Target, an internalin from Flavobacteriaceae: MVIDYPLYFTPNSDGYNDTWNIYSIDTQPDAIIYIFDRYGRLLKQLNPKGKGWDGTYNGNLMPTNDYWFTVEYREPKTNERKIMKAHFTLKR

Starting binder, a 124-residue nanobody: DVQLVESGGGLVQAGGSLRLSCAASGFTGRVVVMYWGRQAPGKGREWVSGIIILIDDPAYASSVKGRFTISRDNAKNTLYLQMNNLKPEDTALYYCARDEPGDGDVDDDPILHWGQGTQVTVSS

The site spanned several target strands and their adjoining loops. Target Y34, F36 and L42 formed a hydrophobic patch under the nanobody's V32, I52 and neighbors, while binder R30, D57 and D109 made salt bridges to target E72, K85 and K44, respectively. The long CDR3 loop ran along the target from L42 to N47 and reached Y57.

Numbering is sequential along each chain and follows no antibody scheme. Every structure and binding effect described here was computed rather than measured.

The first variant, D99L/P110N in CDR3, scored far below the starting design. Binder D99 had hydrogen-bonded to the backbone of target L42, and P110 had rested against target L42, L43 and Y57. Leucine cannot make that side-chain bond and asparagine lacks proline's rigid ring, but no reliable pose emerged, and either change could have been responsible.

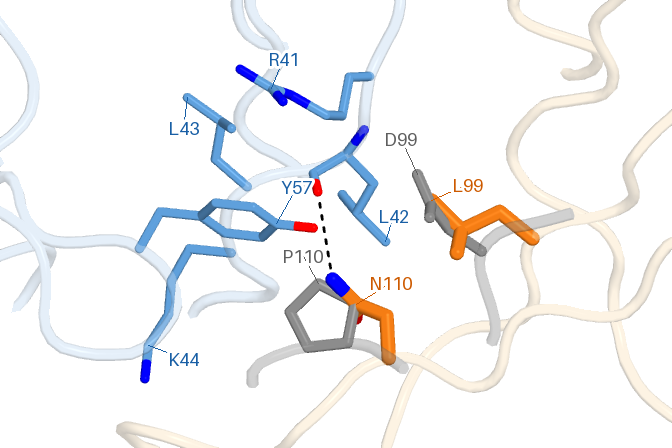
D99L/P110N near target L42, L43 and Y57, with old side chains in gray, new ones in orange and target residues in blue. The close-ups each come from a single predicted structure, whose polar contacts are dashed; some don't hold up in repeat predictions, and the text doesn't count them.

D108S ranked level with the start, which remained the current lead. The aspartate had only grazed target K44 and Q45, whereas the serine formed a backbone-to-backbone hydrogen bond with Q45. Binder G104 also bonded to target N47, to no evident advantage.

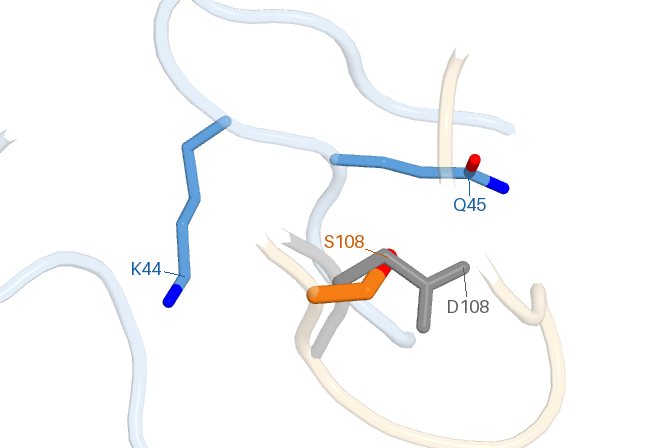
D108S beside target K44 and Q45.

D105N was expected to leave affinity about the same. This CDR3 residue lost its backbone hydrogen bond to target N47, suggesting that neither the bond nor the negative charge was essential.

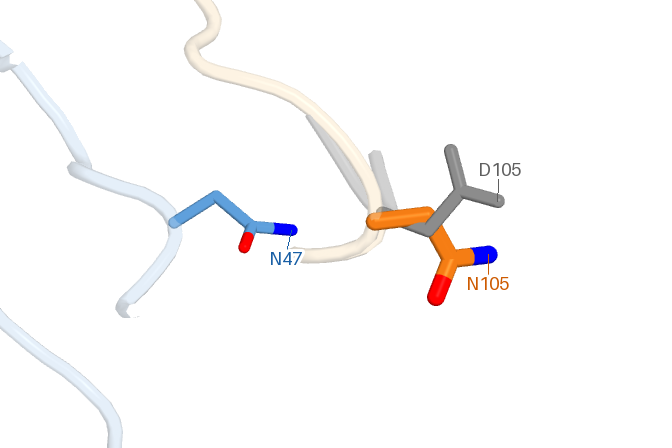
D105N next to target N47.

G104Y/D108E brought no predicted gain or loss. The tyrosine lay against target Q45 and N47, while E108 hardly reached target K44. Binder D107 traded its bond to target N47 for a salt bridge with K44, so the new contacts may simply have offset an old one.

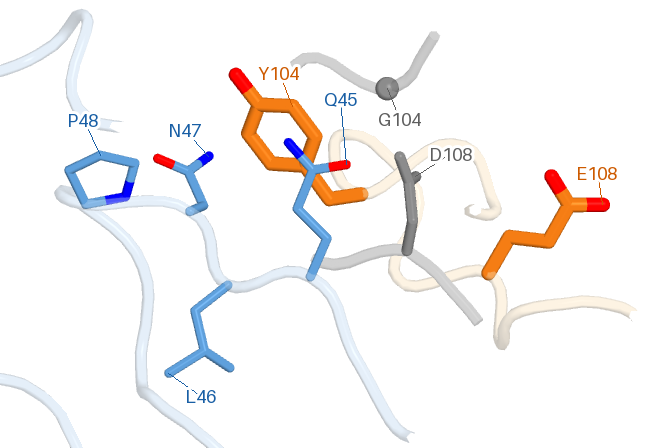
G104Y/D108E along target Q45, L46, N47 and P48.

Y35V/L54F, spanning CDR1 and CDR2, scored alongside the current lead. Phenylalanine kept leucine's contact with target Y34 and extended to T70 and I83. However, valine gave up a faint contact with target R41, and binder D99 lost its bond to target L42, possibly cancelling any benefit.

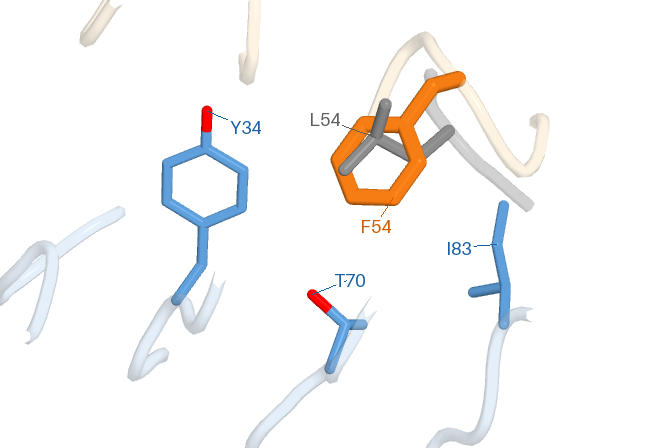
L54F among target Y34, T70 and I83.

With D107P/D108G, the ranking hardly moved. Proline dropped the bond to target N47, while the glycine backbone bonded to target K44. Binder D109 exchanged its K44 salt bridge for contacts with target Y57 and N58. This part of CDR3 seemed to have several comparable ways to settle.

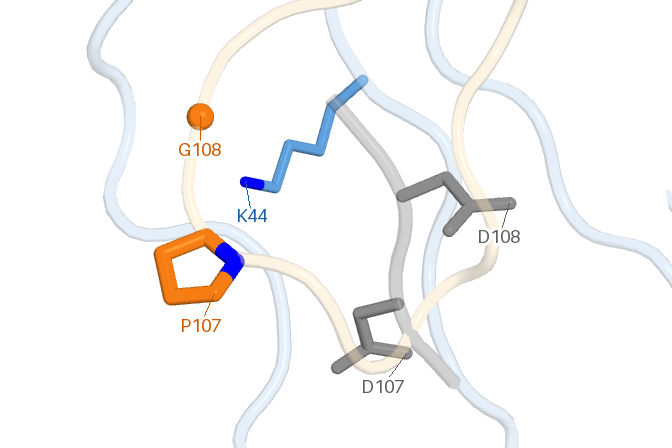
D107P/D108G near target K44, with the old binder overlaid on the new pose.

G102K was predicted neither to stabilize nor to destabilize the complex. Glycine and lysine both merely brushed target Q45, so the added charge in CDR3 apparently found no partner.

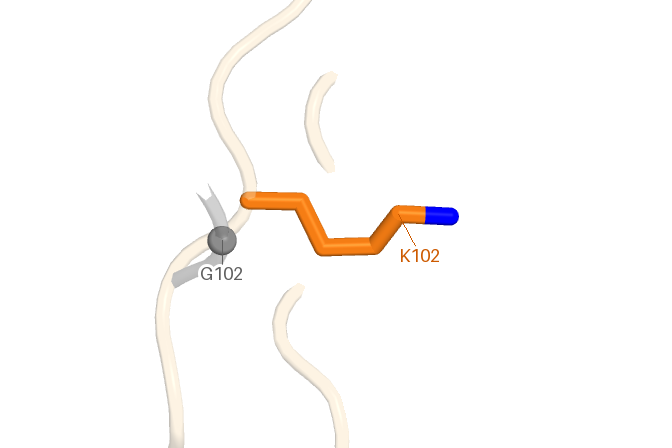
G102K, with no target residue near enough to draw.

V106L also ranked about even with the current lead. Valine had been at the edge of target N47's reach, and leucine made no lasting target contact, leaving its extra hydrophobic surface little to do.

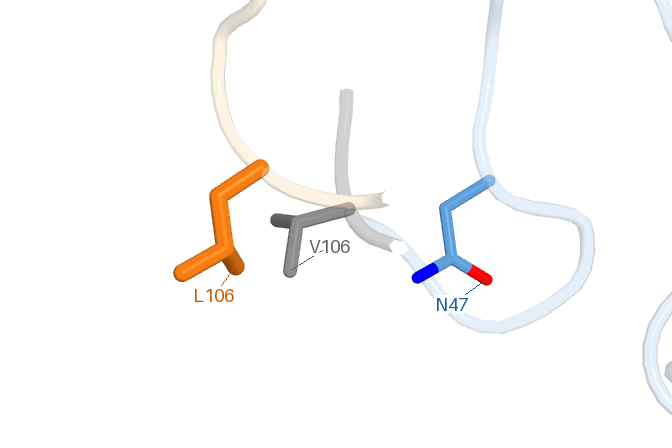
V106L in the vicinity of target N47.

D107E left predicted affinity essentially unchanged. A hydrogen bond to the backbone of target N47 gave way to one from the glutamate's own backbone to target K44, and binder D109 picked up target N58. It looked like an even trade of polar contacts.

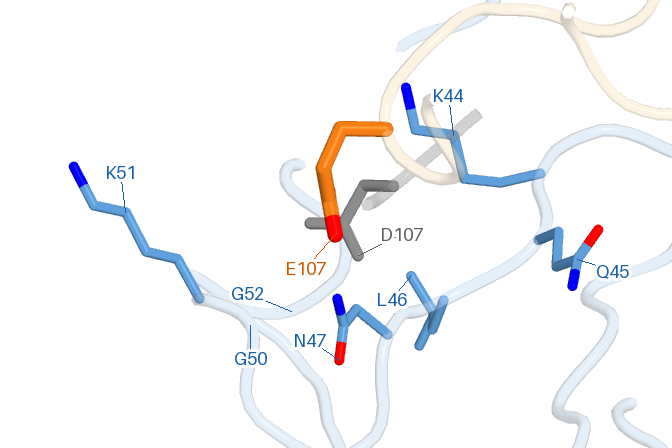
D107E beside target K44 through N47 and G50 through G52.

P101E scored on a par with the current lead. Glutamate preserved proline's packing against target Y34 and Q45 and added a hydrogen bond to Y34. That bond may only have repaid the cost of drawing a charged group out of water.

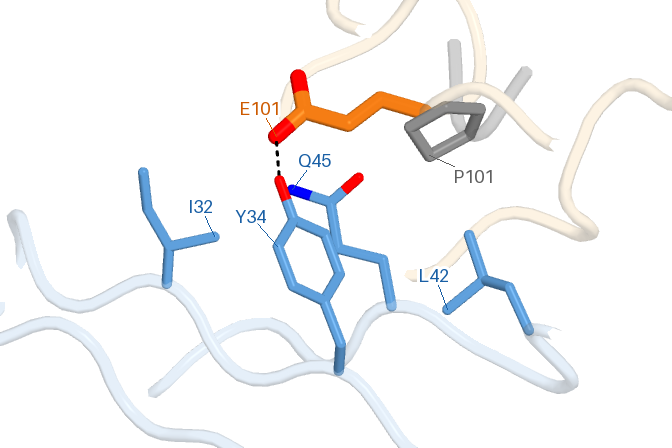
P101E with target I32, Y34, L42 and Q45.

R30Y/D109Q produced a large predicted loss. Binder R30 in CDR1 had paired with target E72, and D109 in CDR3 with target K44. Both replacements were uncharged, and the binder could no longer be placed with confidence. The K44 bridge had vanished harmlessly in D107P/D108G, which casts suspicion on R30Y, though that change was not tested alone.

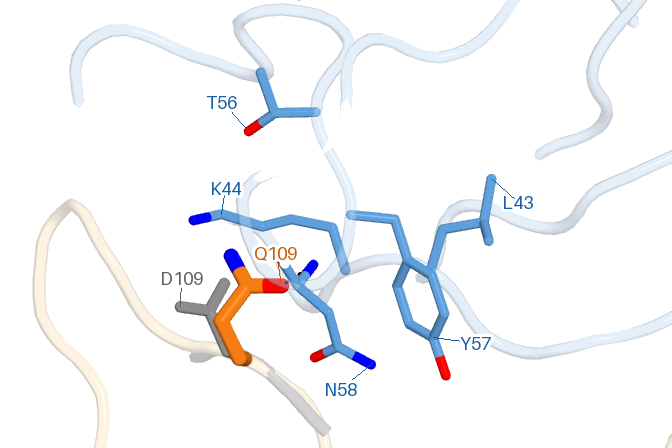
D109Q near target K44, Y57 and N58.

L54I/D108S ranked better and became the current lead. Where leucine had met target Y34, isoleucine also reached T70 and I83, and S108 again paired its backbone with target Q45. Since D108S alone had been neutral, the gain probably came from L54I or from the combination. A compact, branched side chain may suit this strand surface, but contacts alone cannot explain the result: phenylalanine had reached the same residues in Y35V/L54F without a gain.

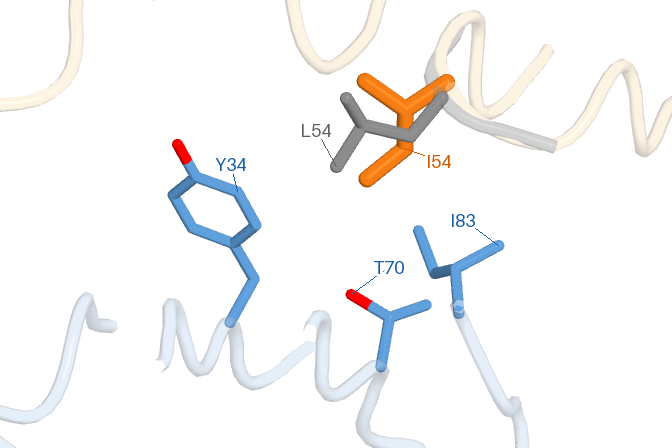
L54I against target Y34, T70 and I83.

Made on that new lead, I52V/D57P in CDR2 was expected to reduce affinity and was not kept. Valine retained isoleucine's contact with target F36 and added G40, but proline abolished the salt bridge to target K85. The missing charge pair, or proline's constraint on the backbone, seems the likelier cause, although the changes were not separated.

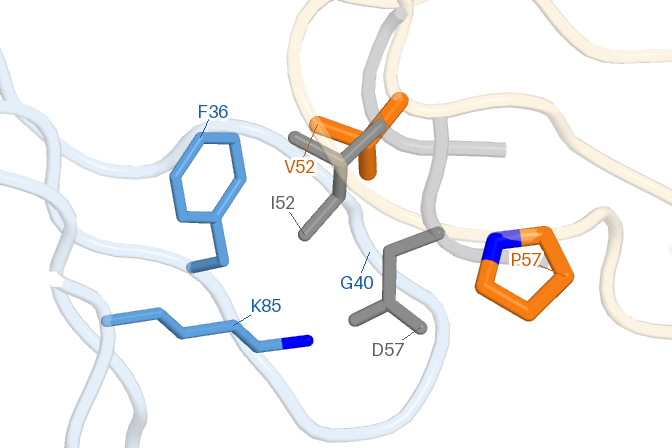
I52V/D57P with target F36, G40 and K85.

P101A/V106D made no appreciable difference to the ranking. Alanine leaned on target Y34 as proline had, and binder position 106 stayed on the fringe near target N47, where a charge was apparently easy to accommodate.

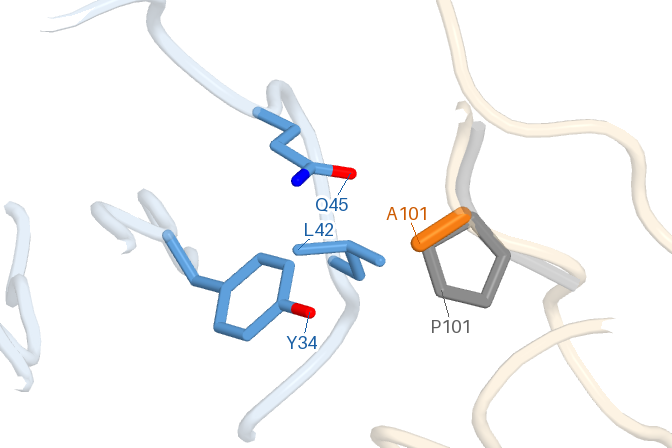
P101A near target Y34, L42 and Q45.

V32Y/G50M was predicted to destabilize the complex severely. Binder V32 in CDR1 had nestled among target Y34, F36 and L42, while G50 in CDR2 had no persistent target contact. Tyrosine may have been too bulky for the patch, or methionine may have crowded the nanobody itself. There was no trustworthy pose to decide between them.

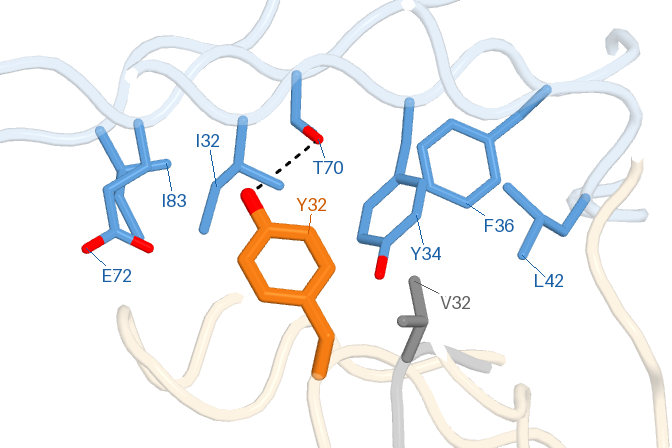
V32Y amid target Y34, F36, L42 and their neighbors.

P101G scored above the current lead and was carried forward. Glycine only skimmed target Y34, L42 and Q45, but binder R30 gained a hydrogen bond to Y34, and binder I54 swapped target I83 for E72. Glutamate and alanine had both stayed pressed against Y34 without benefit, so removing the side chain altogether may have made room or let CDR3 relax.

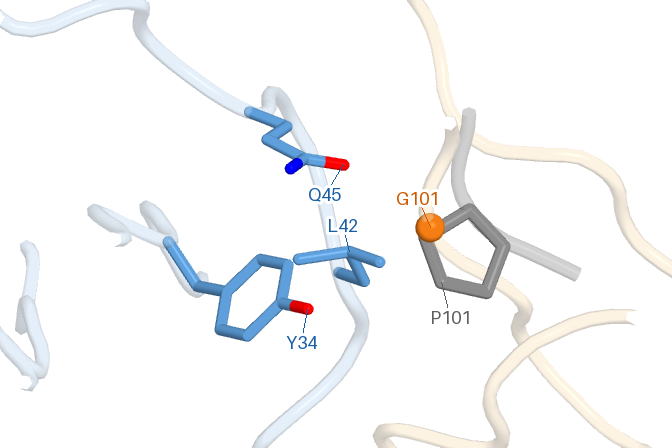
P101G alongside target Y34, L42 and Q45.

D99Q/D109E gave a large predicted gain and took over as the current lead. Glutamine kept aspartate's packing and hydrogen bond at target L42 and also lay against target R41. E109 gave up the salt bridge to target K44, instead resting on target Y57 and bonding to the backbone of N58. Each new side chain is one carbon longer, which plausibly allowed extra packing while its polar tip reached the target backbone. Neither change can be credited alone.

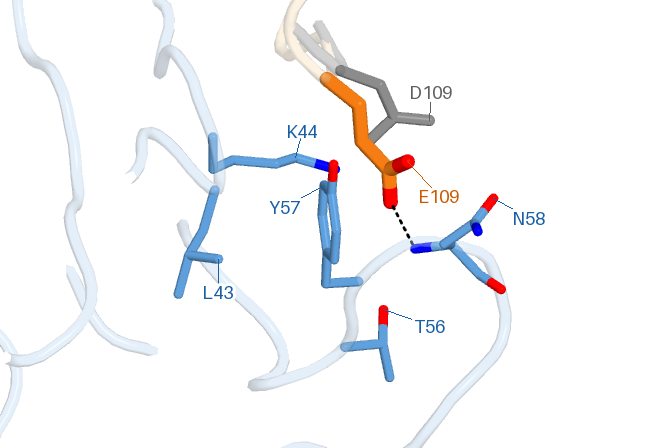
D109E with target K44, T56, Y57 and N58.

That variant was the best overall, carrying L54I/D99Q/P101G/D108S/D109E. It ranked far better than the start, and its interface was predicted with confidence.

Final binder: DVQLVESGGGLVQAGGSLRLSCAASGFTGRVVVMYWGRQAPGKGREWVSGIIIIIDDPAYASSVKGRFTISRDNAKNTLYLQMNNLKPEDTALYYCARQEGGDGDVDSEPILHWGQGTQVTVSS

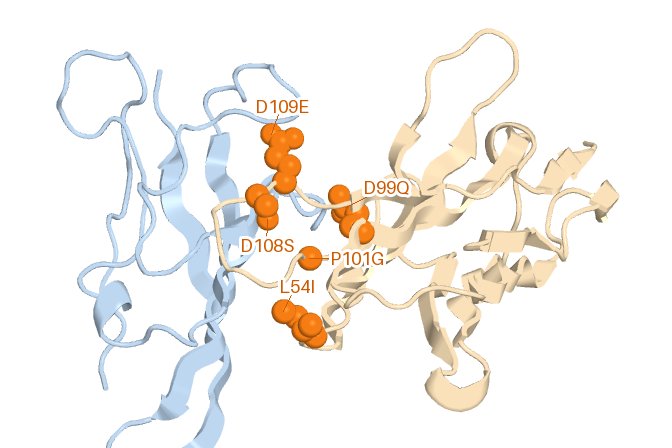
The whole final complex, with the target in pale blue, the binder in pale orange and side chains that differ from the start as orange spheres.

For this target, the predictions favor compact hydrophobic side chains over the central patch: binder V32 on target Y34, F36 and L42, binder V33 and I52 on F36 and G40, and binder I54 on Y34. Binder I55 extends that surface to target I83 and K85, while the binder's aromatic Y35 and W47 cover the target loop at Y39 and R41. Around the patch, they favor complementary charges, with binder R30 facing target E72 and binder D57 facing target K85.

In CDR3, the preferred arrangement has longer polar side chains at 99 and 109 that reach the target backbone, glycine at 101, a backbone pairing between S108 and target Q45, and P110 against target L42, L43 and Y57. Binder positions 102 and 104 through 107 tolerated the changes tried but offered no predicted gain. The combinations to avoid are those that removed both the polar group at 99 and the proline at 110, neutralized 30 and 109, added bulk at 32 and 50, or trimmed 52 while putting proline at 57.